# Fitting a nanobody to a bacterial methyltransferase

How can a binder cover greasy side chains while also accommodating the charged ones beside them? Nonpolar groups benefit from being hidden from water, whereas burying a charge is costly unless it finds a partner. Our site, on methyltransferase type 11 from *Spirochaeta thermophila*, poses this problem: its strands and loops mix methionine, leucine and phenylalanine with arginines and acidic residues.

The binder is a 113-residue nanobody, with three binding loops (CDR1 to CDR3) on a supporting framework. Nothing here is measured: every structure and outcome comes from a computed prediction.

Target sequence: MREFFDRIQGYYVKRLKKFSRSPRERHLAVGWESRDAQERRFRVLLDHVPLEGGSLLDVGCGLGDLYGFLKREGVACDYTGMDILPAMVEQARTSWPEGRFMVGDVCSEDLFPPHSFDVVYASGMFNLRVKDNYAFLGRALGVFRSLARRAVVCSMLSVKSPFPEPEYFYYEVDRVRRLAEAGPWRVEVMEHYMDNDLTLVCRKGGL

Starting nanobody: DVQLVESGGGLVQPGGSLRLSCAASESLSSVDRMAWYRQGPGEQRELVAVIFADGFPKYADSVKGRFTISRDNAKNMVYLLMSNLRPEDTAVYYCNRVNQPPWGQGTQVTVSS

In silico complex, binder last:
């Protein structure tokens, strides 16, 4: 866990210093190829899970771009953004003064009572290569399911990526699906919106 | 360096009410999260309620609708208003900056006829 934090901090602090001076480049500070690519991932969330009038936890919120996206789309929800990096939260608060952003690691800390949010979302937080990425994903999903009343949605890099890079980890759909299946949760995986990404949708529904 | 002192506990009948108080030795205005925890006999400490700097609260299912967490920035106080108390609410209650040692002594709440 500490190795993972140190790697994330080293990677994103460096990029934040390099790219955060320009609105055109803020997506590069969080490691995305383009603003369009970032928003395609957000669109999958919006299209597959009802957010209006509900509560949403954005784990690894970065600069708060999902909050900005939801505002532009006219989606009224009770948004909470969380990131382990203080520098990311500081920038998110500067960009979005009305937004609720905080520093914390929901996976290592007891920050919320169970079932505190209707939806838990994480985009891209699983992408940096660590010692055991599937173990990390599995632990995170366990925590997210405990916090979510209705849905858990996670995007991550897919093994079908045409240009893999050594610093990233790329996930297999079948392994992700097996990790996500637990009890009453129904699991769906989407891949069609991009050639390098998958989105896992877990819904707490009928048994 | 921050001291948190819990008070307001006591013996109360089922269905009764209590208001717990948490006094901080320093300003809470920059503290993102304050929480109440409880620990029953032989139990693990559990998170009961959280309040964020903007006043947004979250509650454990077991207390939702019965407990209200609040804060008074002018007085550096955090409160837990407990209504419709049940025997299973019997515990030592702790105020904390969300799982950050050191813990205070807590305040005992006992719900019994």
């Amino acid at each position: 866990m500490r190795e993972f934090f140190d790697r994330i901090q080293g990677y994103y602090v460096k990029r934040l210093k390099k790219f955060s001076r320009s609105p055109r480049e803020r997506h590069l500070a969080v490691g995305w190829e383009s603003r369009d690519a970032q928003e395609r991932r957000f669109r999958v969330l919006l299209d597959h899970v009802p957010l209006e009038g509900g509560s949403l936890l954005d784990v690894g919120c970065g600069l708060g771009d999902l909050y900005g996206f939801l505002k532009r789309e006219g989606v009224a929800c009770d948004y909470t953004g969380m990131d382990i990096l203080p520098a990311m939260v500081e920038q998110a608060r500067t960009s979005w003064p009305e937004g609720r952003f905080m520093v914390g690691d929901v996976c290592s800390e007891d920050l919320f009572p169970p079932h505190s949010f209707d939806v838990v979302y994480a985009s891209g937080m699983f992408n940096l290569r660590v010692k055991d990425n599937y173990a990390f994903l599995g632990r995170a999903l366990g925590v997210f399911r405990s916090l979510a009343r209705r849905a858990v949605v996670c995007s991550m890099l897919s093994v079908k990526s045409p240009f893999p890079e050594p610093e990233y980890f790329y996930y297999e759909v079948d392994r992700v699906r097996r990790l996500a299946e637990a009890g009453p949760w129904r699991v769906e995986v989407m891949e069609h919106y991009m050639d390098n990404d998958l989105t896992l949708v877990c819904r707490k529904g009928g048994l | 360096d921050v001291q948190l002192v819990e008070s307001g506990g006591g013996l109360v009948q089922p269905g009764g009410s209590l208001r717990l108080s948490c006094a901080a030795s320093e300003s809470l205005s920059s503290v993102d999260r304050m929480a109440w925890y409880r620990q029953g006999p032989g139990e693990q400490r559990e998170l009961v309620a959280v309040i964020f700097a903007d006043g947004f609260p979250k509650y454990a299912d077991s207390v939702k609708g019965r407990f209200t967490i609040s804060r008074d920035n002018a007085k550096n106080m955090v409160y837990l208003l407990m209504s419709n108390l049940r025997p299973e609410d019997t515990a030592v209650y702790y105020c904390n900056r969300v799982n950050q040692p050191p813990w205070g002594q807590g305040t005992q709440v006992t719900v019994s006829s």

Residues are numbered sequentially along each chain, not by an antibody scheme. Each trial makes one replacement in the running best and is judged against it.

## The CDR3 edge and the CDR2 face

Trial 1. How does N99A, in the binder's CDR3, change affinity for the target?

Result: The prediction is that it lowers it. Binder N99 only grazes D110, in a target loop, yet with alanine the nanobody has no reliably predicted placement. So light a contact does not readily explain the loss. The starting design remains the running best.

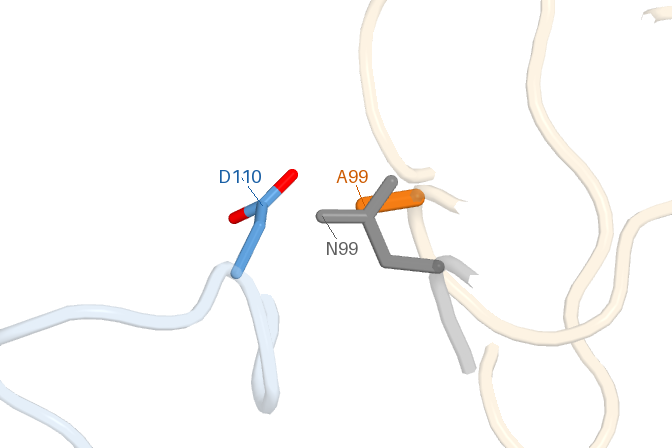
Binder replacement N99A near target D110, with the old side chain in gray, the new one in orange and the target in blue. Only one of the repeated predictions is pictured each time, with dashes for its possible hydrogen bonds; a bond that most other predictions lack is treated as absent in the text.

Trial 2. Does K58L, in CDR2, make the nanobody less effective at binding?

Result: No, it is predicted to be more effective. Binder K58 lies against target loop residues S116 and F117 and hydrogen bonds to the S116 backbone. Leucine gives up that bond, keeps both neighbours and also reaches target F112. A spot between two phenylalanines plausibly suits a branched hydrocarbon better than a charged amine. K58L is carried forward.

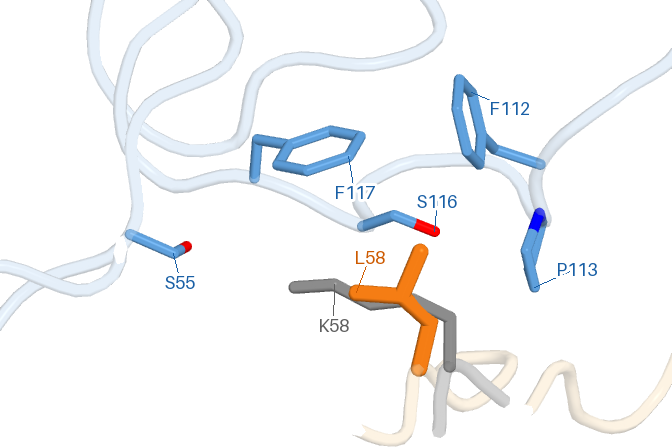
Binder replacement K58L with target F112, P113, S116 and F117.

Trial 3. Would D54Q, in the binder's CDR2, be worth keeping?

Result: No, predicted binding declines. Binder D54 forms a salt bridge with R100, on a target strand, whereas neutral glutamine only brushes target residues G99 to M102. Other contacts shift too. Binder R33 leaves target M102 for L111 and a salt bridge with E109, binder F56 trades target D78 for M102, and binder F52 loses target R100. The original charge pair may help hold this whole face in register, and D54 stays.

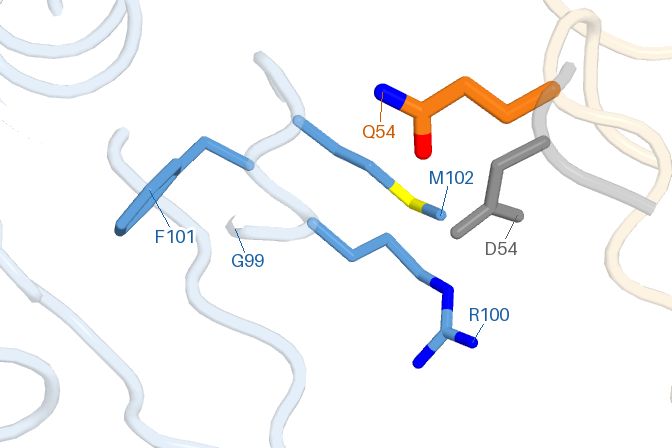
Binder replacement D54Q beside target G99, R100, F101 and M102.

Trial 4. What does F52Y, in the binder's CDR2, do to affinity?

Result: It is expected to lower it sharply. Binder F52 rests against target R100, M102 and F112, spanning strand and loop. With tyrosine, no convincing bound arrangement emerges. The only addition is a hydroxyl, which may lack room or a hydrogen bond partner among these side chains. The running best keeps F52.

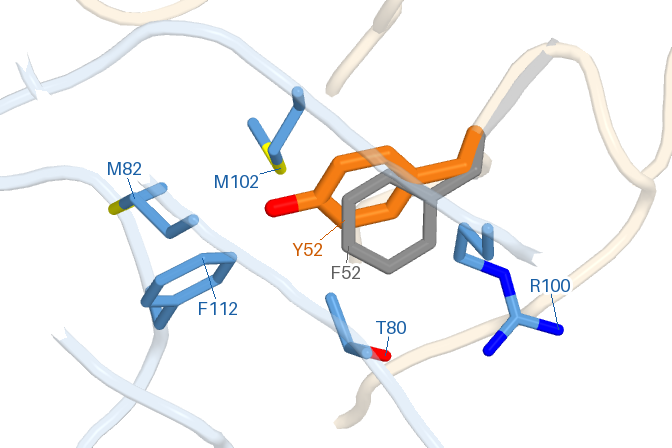
Binder replacement F52Y, laid onto the earlier design's pose, with target T80, M82, R100, M102 and F112.

## CDR1 and the far end of CDR2

Trial 5. Does D32N, in CDR1, leave the binder less effective?

Result: Yes, far less effective in the prediction. Binder D32 makes a salt bridge with R93, on a target helix, and the asparagine variant cannot be placed with confidence. Asparagine has nearly the same shape but no charge, which suggests that the charge is what matters. D32 is retained.

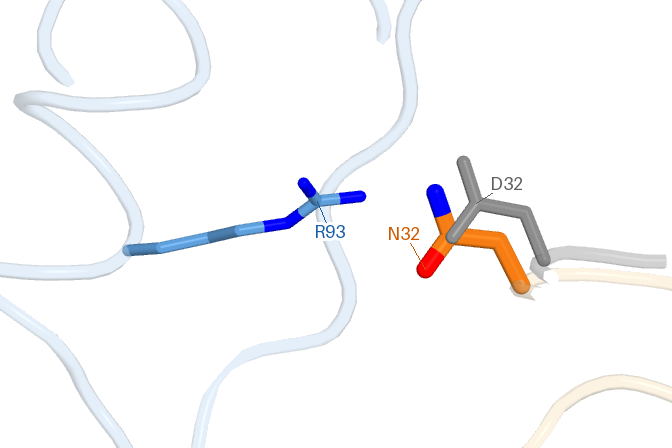
Binder replacement D32N next to target R93.

Trial 6. If P57T were adopted in the binder's CDR2, would it be worth keeping?

Result: Not especially; modelled binding barely changes. Neither proline nor threonine makes a lasting contact with the target. Proline restricts the backbone, but that restraint seems dispensable here. With no clear gain, the running best keeps P57.

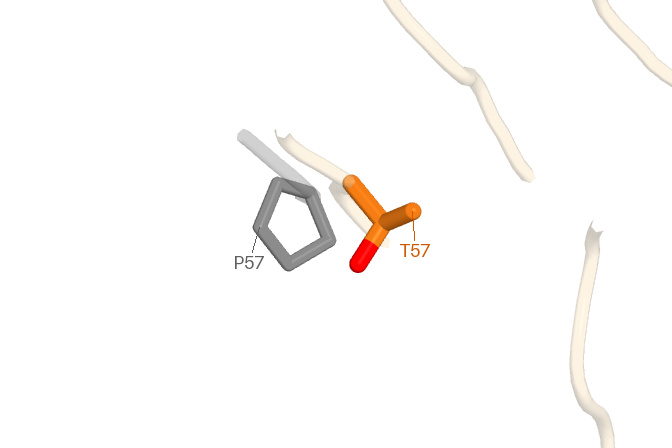
Binder replacement P57T, with no target residue near enough to be drawn.

Trial 7. How does L58N, in the binder's CDR2, affect affinity?

Result: Predicted affinity falls steeply. Binder L58 nestles against target F112, S116 and F117, while asparagine leaves the nanobody's position uncertain. The two side chains are similar in size, so the likely problem is polarity: an amide sheds its water at a cost that phenylalanine rings do little to repay. L58 stays.

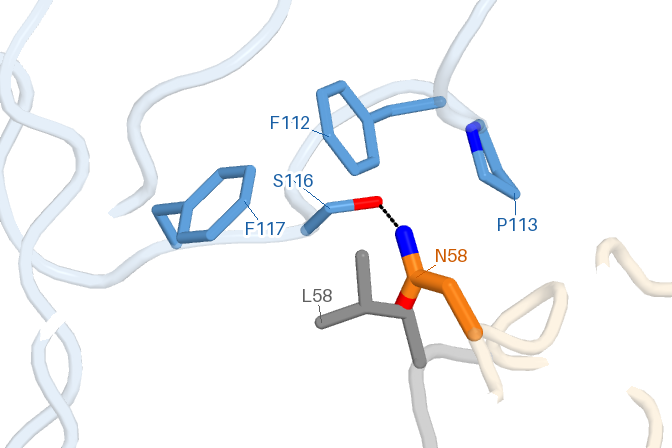
Binder replacement L58N among target F112, P113, S116 and F117.

Trial 8. Does R33K, in CDR1, make the nanobody a less effective binder?

Result: Yes, it is computed to be less effective. Both arginine and lysine lie against M102, on a target strand, and both carry a positive charge. The contacts do not explain the difference, though arginine's broad, flat tip may cover the surface better. R33 remains in the running best.

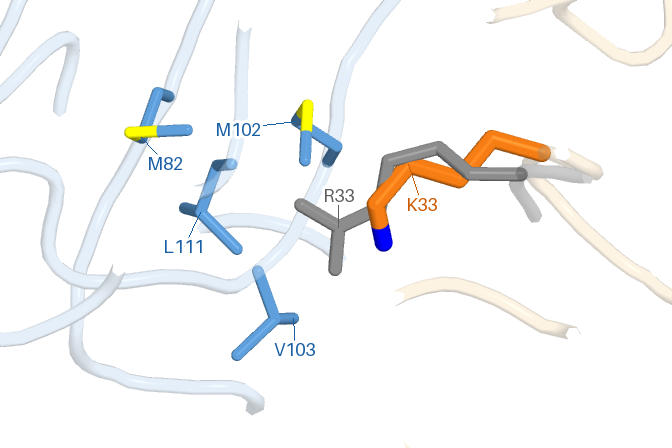
Binder replacement R33K with target M82, M102, V103 and L111.

Trial 9. Would L58G earn a place in the binder's CDR2?

Result: No, predicted binding declines severely. Glycine removes the side chain that touches target F112, S116 and F117, and no dependable model of the complex results. It probably leaves the aromatic patch uncovered, and it may also loosen the binder's backbone. Leucine is kept.

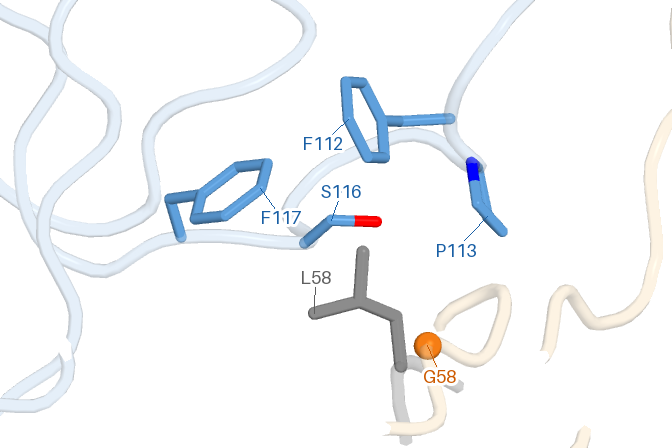
Binder replacement L58G facing target F112, P113, S116 and F117.

## Around the target's arginines

Trial 10. How does D54R, in the binder's CDR2, change affinity?

Result: It is predicted to lower it greatly. Where binder D54 pairs with target R100, the replacement brings a longer side chain with the same charge as its would-be partner. The nanobody no longer has a well-defined position on the target, plausibly because of both repulsion and crowding. D54 stays.

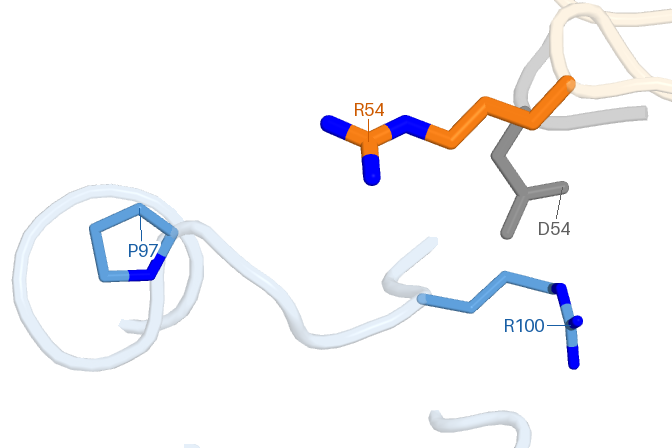
Binder replacement D54R near target P97 and R100.

Trial 11. Does F56M, in CDR2, render the binder less effective?

Result: No, more effective, according to the prediction. Binder F56 leans on target strand residues D78 and R100, and methionine touches the same pair, so the contacts alone do not account for the gain. A slender, flexible chain may fit along these charged residues more easily than a rigid ring. F56M joins K58L in the running best.

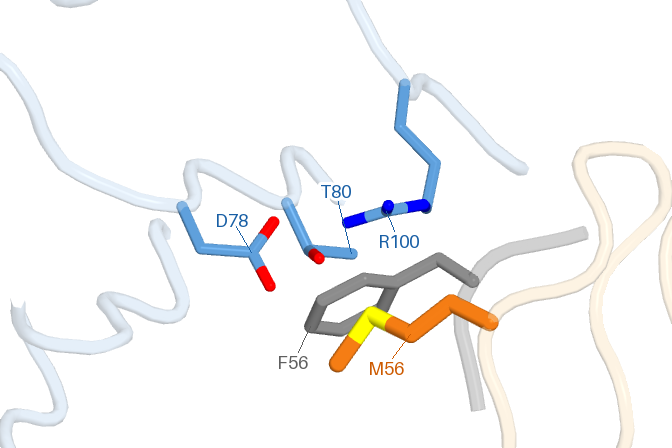
Binder replacement F56M with target D78, T80 and R100.

Trial 12. Is D32G, in the binder's CDR1, worth adopting?

Result: No, expected binding drops a long way. Glycine has no side chain to continue the salt bridge with target R93, and the bound arrangement becomes doubtful. Extra flexibility could contribute, but asparagine also fares badly here, so the missing negative charge is the simplest shared explanation. D32 is kept.

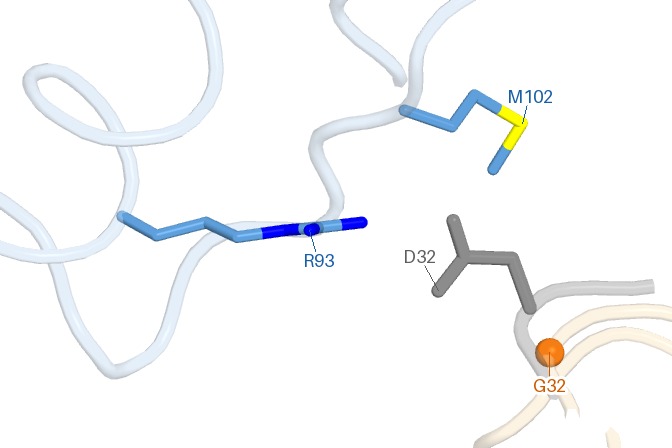
Binder replacement D32G, laid onto the earlier design's pose, with target R93 and M102.

Trial 13. What happens to affinity with D54E in the binder's CDR2?

Result: Computed affinity is much lower. Glutamate still forms the salt bridge with target R100, so a lost charge pair cannot be the reason. Its side chain is one carbon longer and may have to bend awkwardly, or nudge CDR2 aside, to make the same contact. Reach seems to matter as well as charge, and the running best retains aspartate.

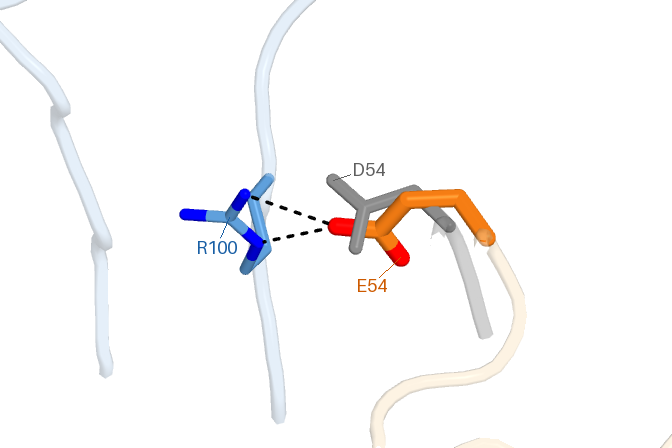
Binder replacement D54E beside target R100.

## Where the target's strand meets its loop

Trial 14. Does R33Y, in CDR1, make the binder less effective?

Result: No, it is modelled as more effective. In the running best, binder R33 touches target M102 and hydrogen bonds to the backbone of target V103. Tyrosine keeps the M102 contact, lies against target L111 and makes its hydrogen bond to the L111 backbone instead.

The neighbours adjust as well. Binder D32 picks up a hydrogen bond to the target V103 backbone, binder F52 reaches target T80, and binder D54 settles against target R100, while binder V98 loses touch with target L111. The gain may come from a ring spanning two nonpolar side chains, from the adjustments around it, or both. R33Y is carried forward with K58L and F56M.

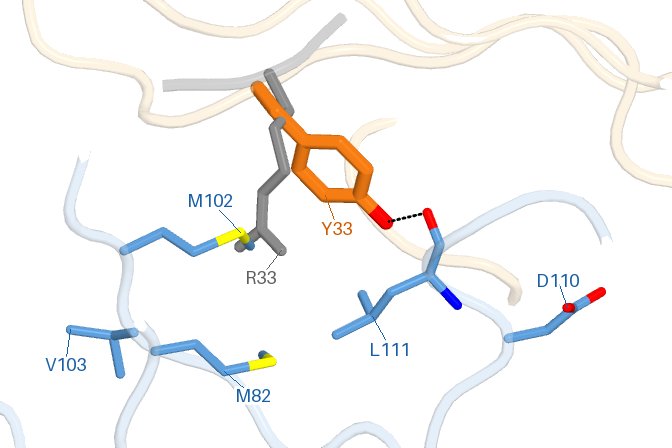
Binder replacement R33Y with target M82, M102, V103, D110 and L111.

Trial 15. Would D54L be worth keeping in the binder's CDR2?

Result: No, predicted binding is far weaker. Binder D54 now rests against target R100 as well as pairing with its charge, and the leucine variant finds no trustworthy placement. Leucine branches much as aspartate does, but would probably shield the arginine from water without offering it a partner. D54 remains.

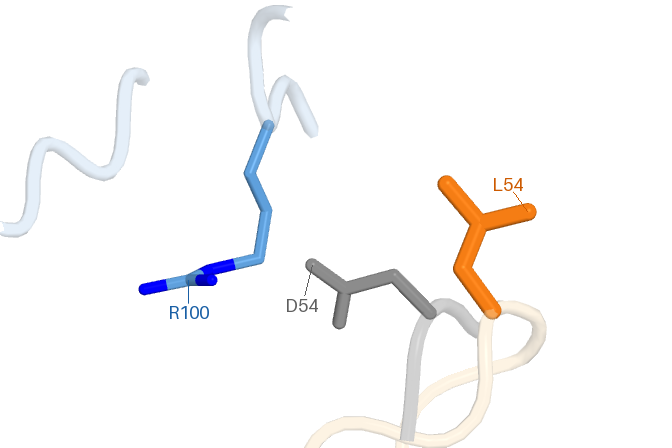
Binder replacement D54L next to target R100.

Trial 16. Does Y33F, in CDR1, leave the nanobody less effective at binding?

Result: No; it is predicted to be about equally effective. Phenylalanine loses the hydrogen bond to the target L111 backbone but still covers target M102 and L111. Because only the hydroxyl is removed, this suggests that the ring supplies most of tyrosine's benefit. The running best keeps Y33.

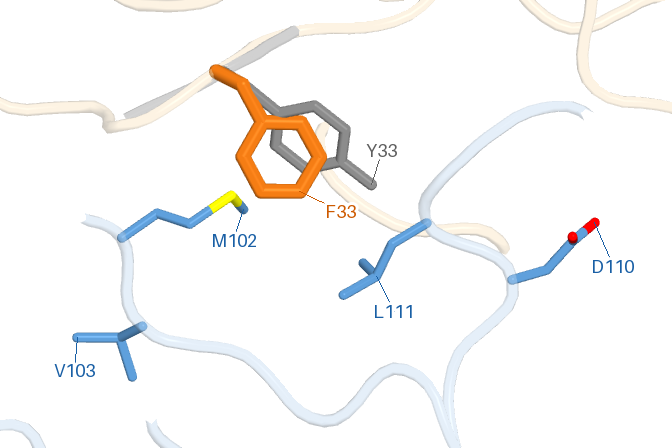
Binder replacement Y33F with target M102, V103, D110 and L111.

## The whole interface

The best design overall carries R33Y, F56M and K58L. It is predicted to bind far better than the starting nanobody, although confidence in its modelled interface is only moderate.

Final nanobody: DVQLVESGGGLVQPGGSLRLSCAASESLSSVDYMAWYRQGPGEQRELVAVIFADGMPLYADSVKGRFTISRDNAKNMVYLLMSNLRPEDTAVYYCNRVNQPPWGQGTQVTVSS

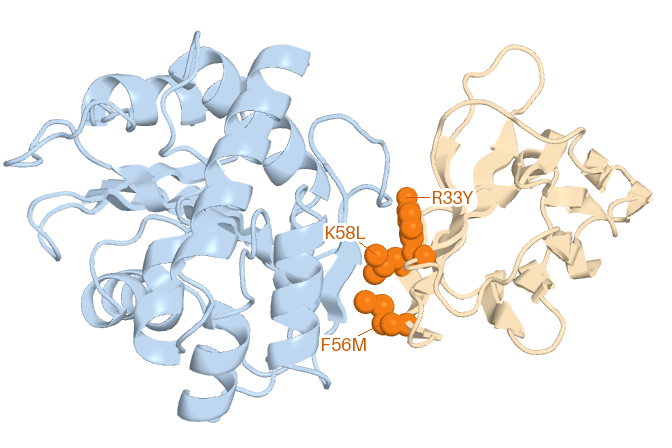
The final complex, with the target in pale blue, the binder in pale orange and the side chains from R33Y, F56M and K58L as orange spheres.

The predictions favor a binder that covers the target's nonpolar side chains. That means an aromatic ring, tyrosine or phenylalanine, at binder position 33 over target M102 and L111, and phenylalanine at binder position 52 against target T80, R100, M102 and F112. Leucine suits binder position 58, against target F112, P113, S116 and F117. Framework residue L47 of the binder shares part of that patch, but no trial tests it.

They also favor short acidic partners for two target arginines: binder D32 for target R93 and binder D54 for target R100. Alongside R100, methionine is preferred to phenylalanine at binder position 56.

On the binder, the predictions argue against removing the charge at 32, putting a polar residue or glycine at 58, adding a hydroxyl at 52, using lysine at 33 or trimming N99 to alanine. At position 54 they disfavor every alternative tried, including glutamate, which keeps the charge but lengthens the reach.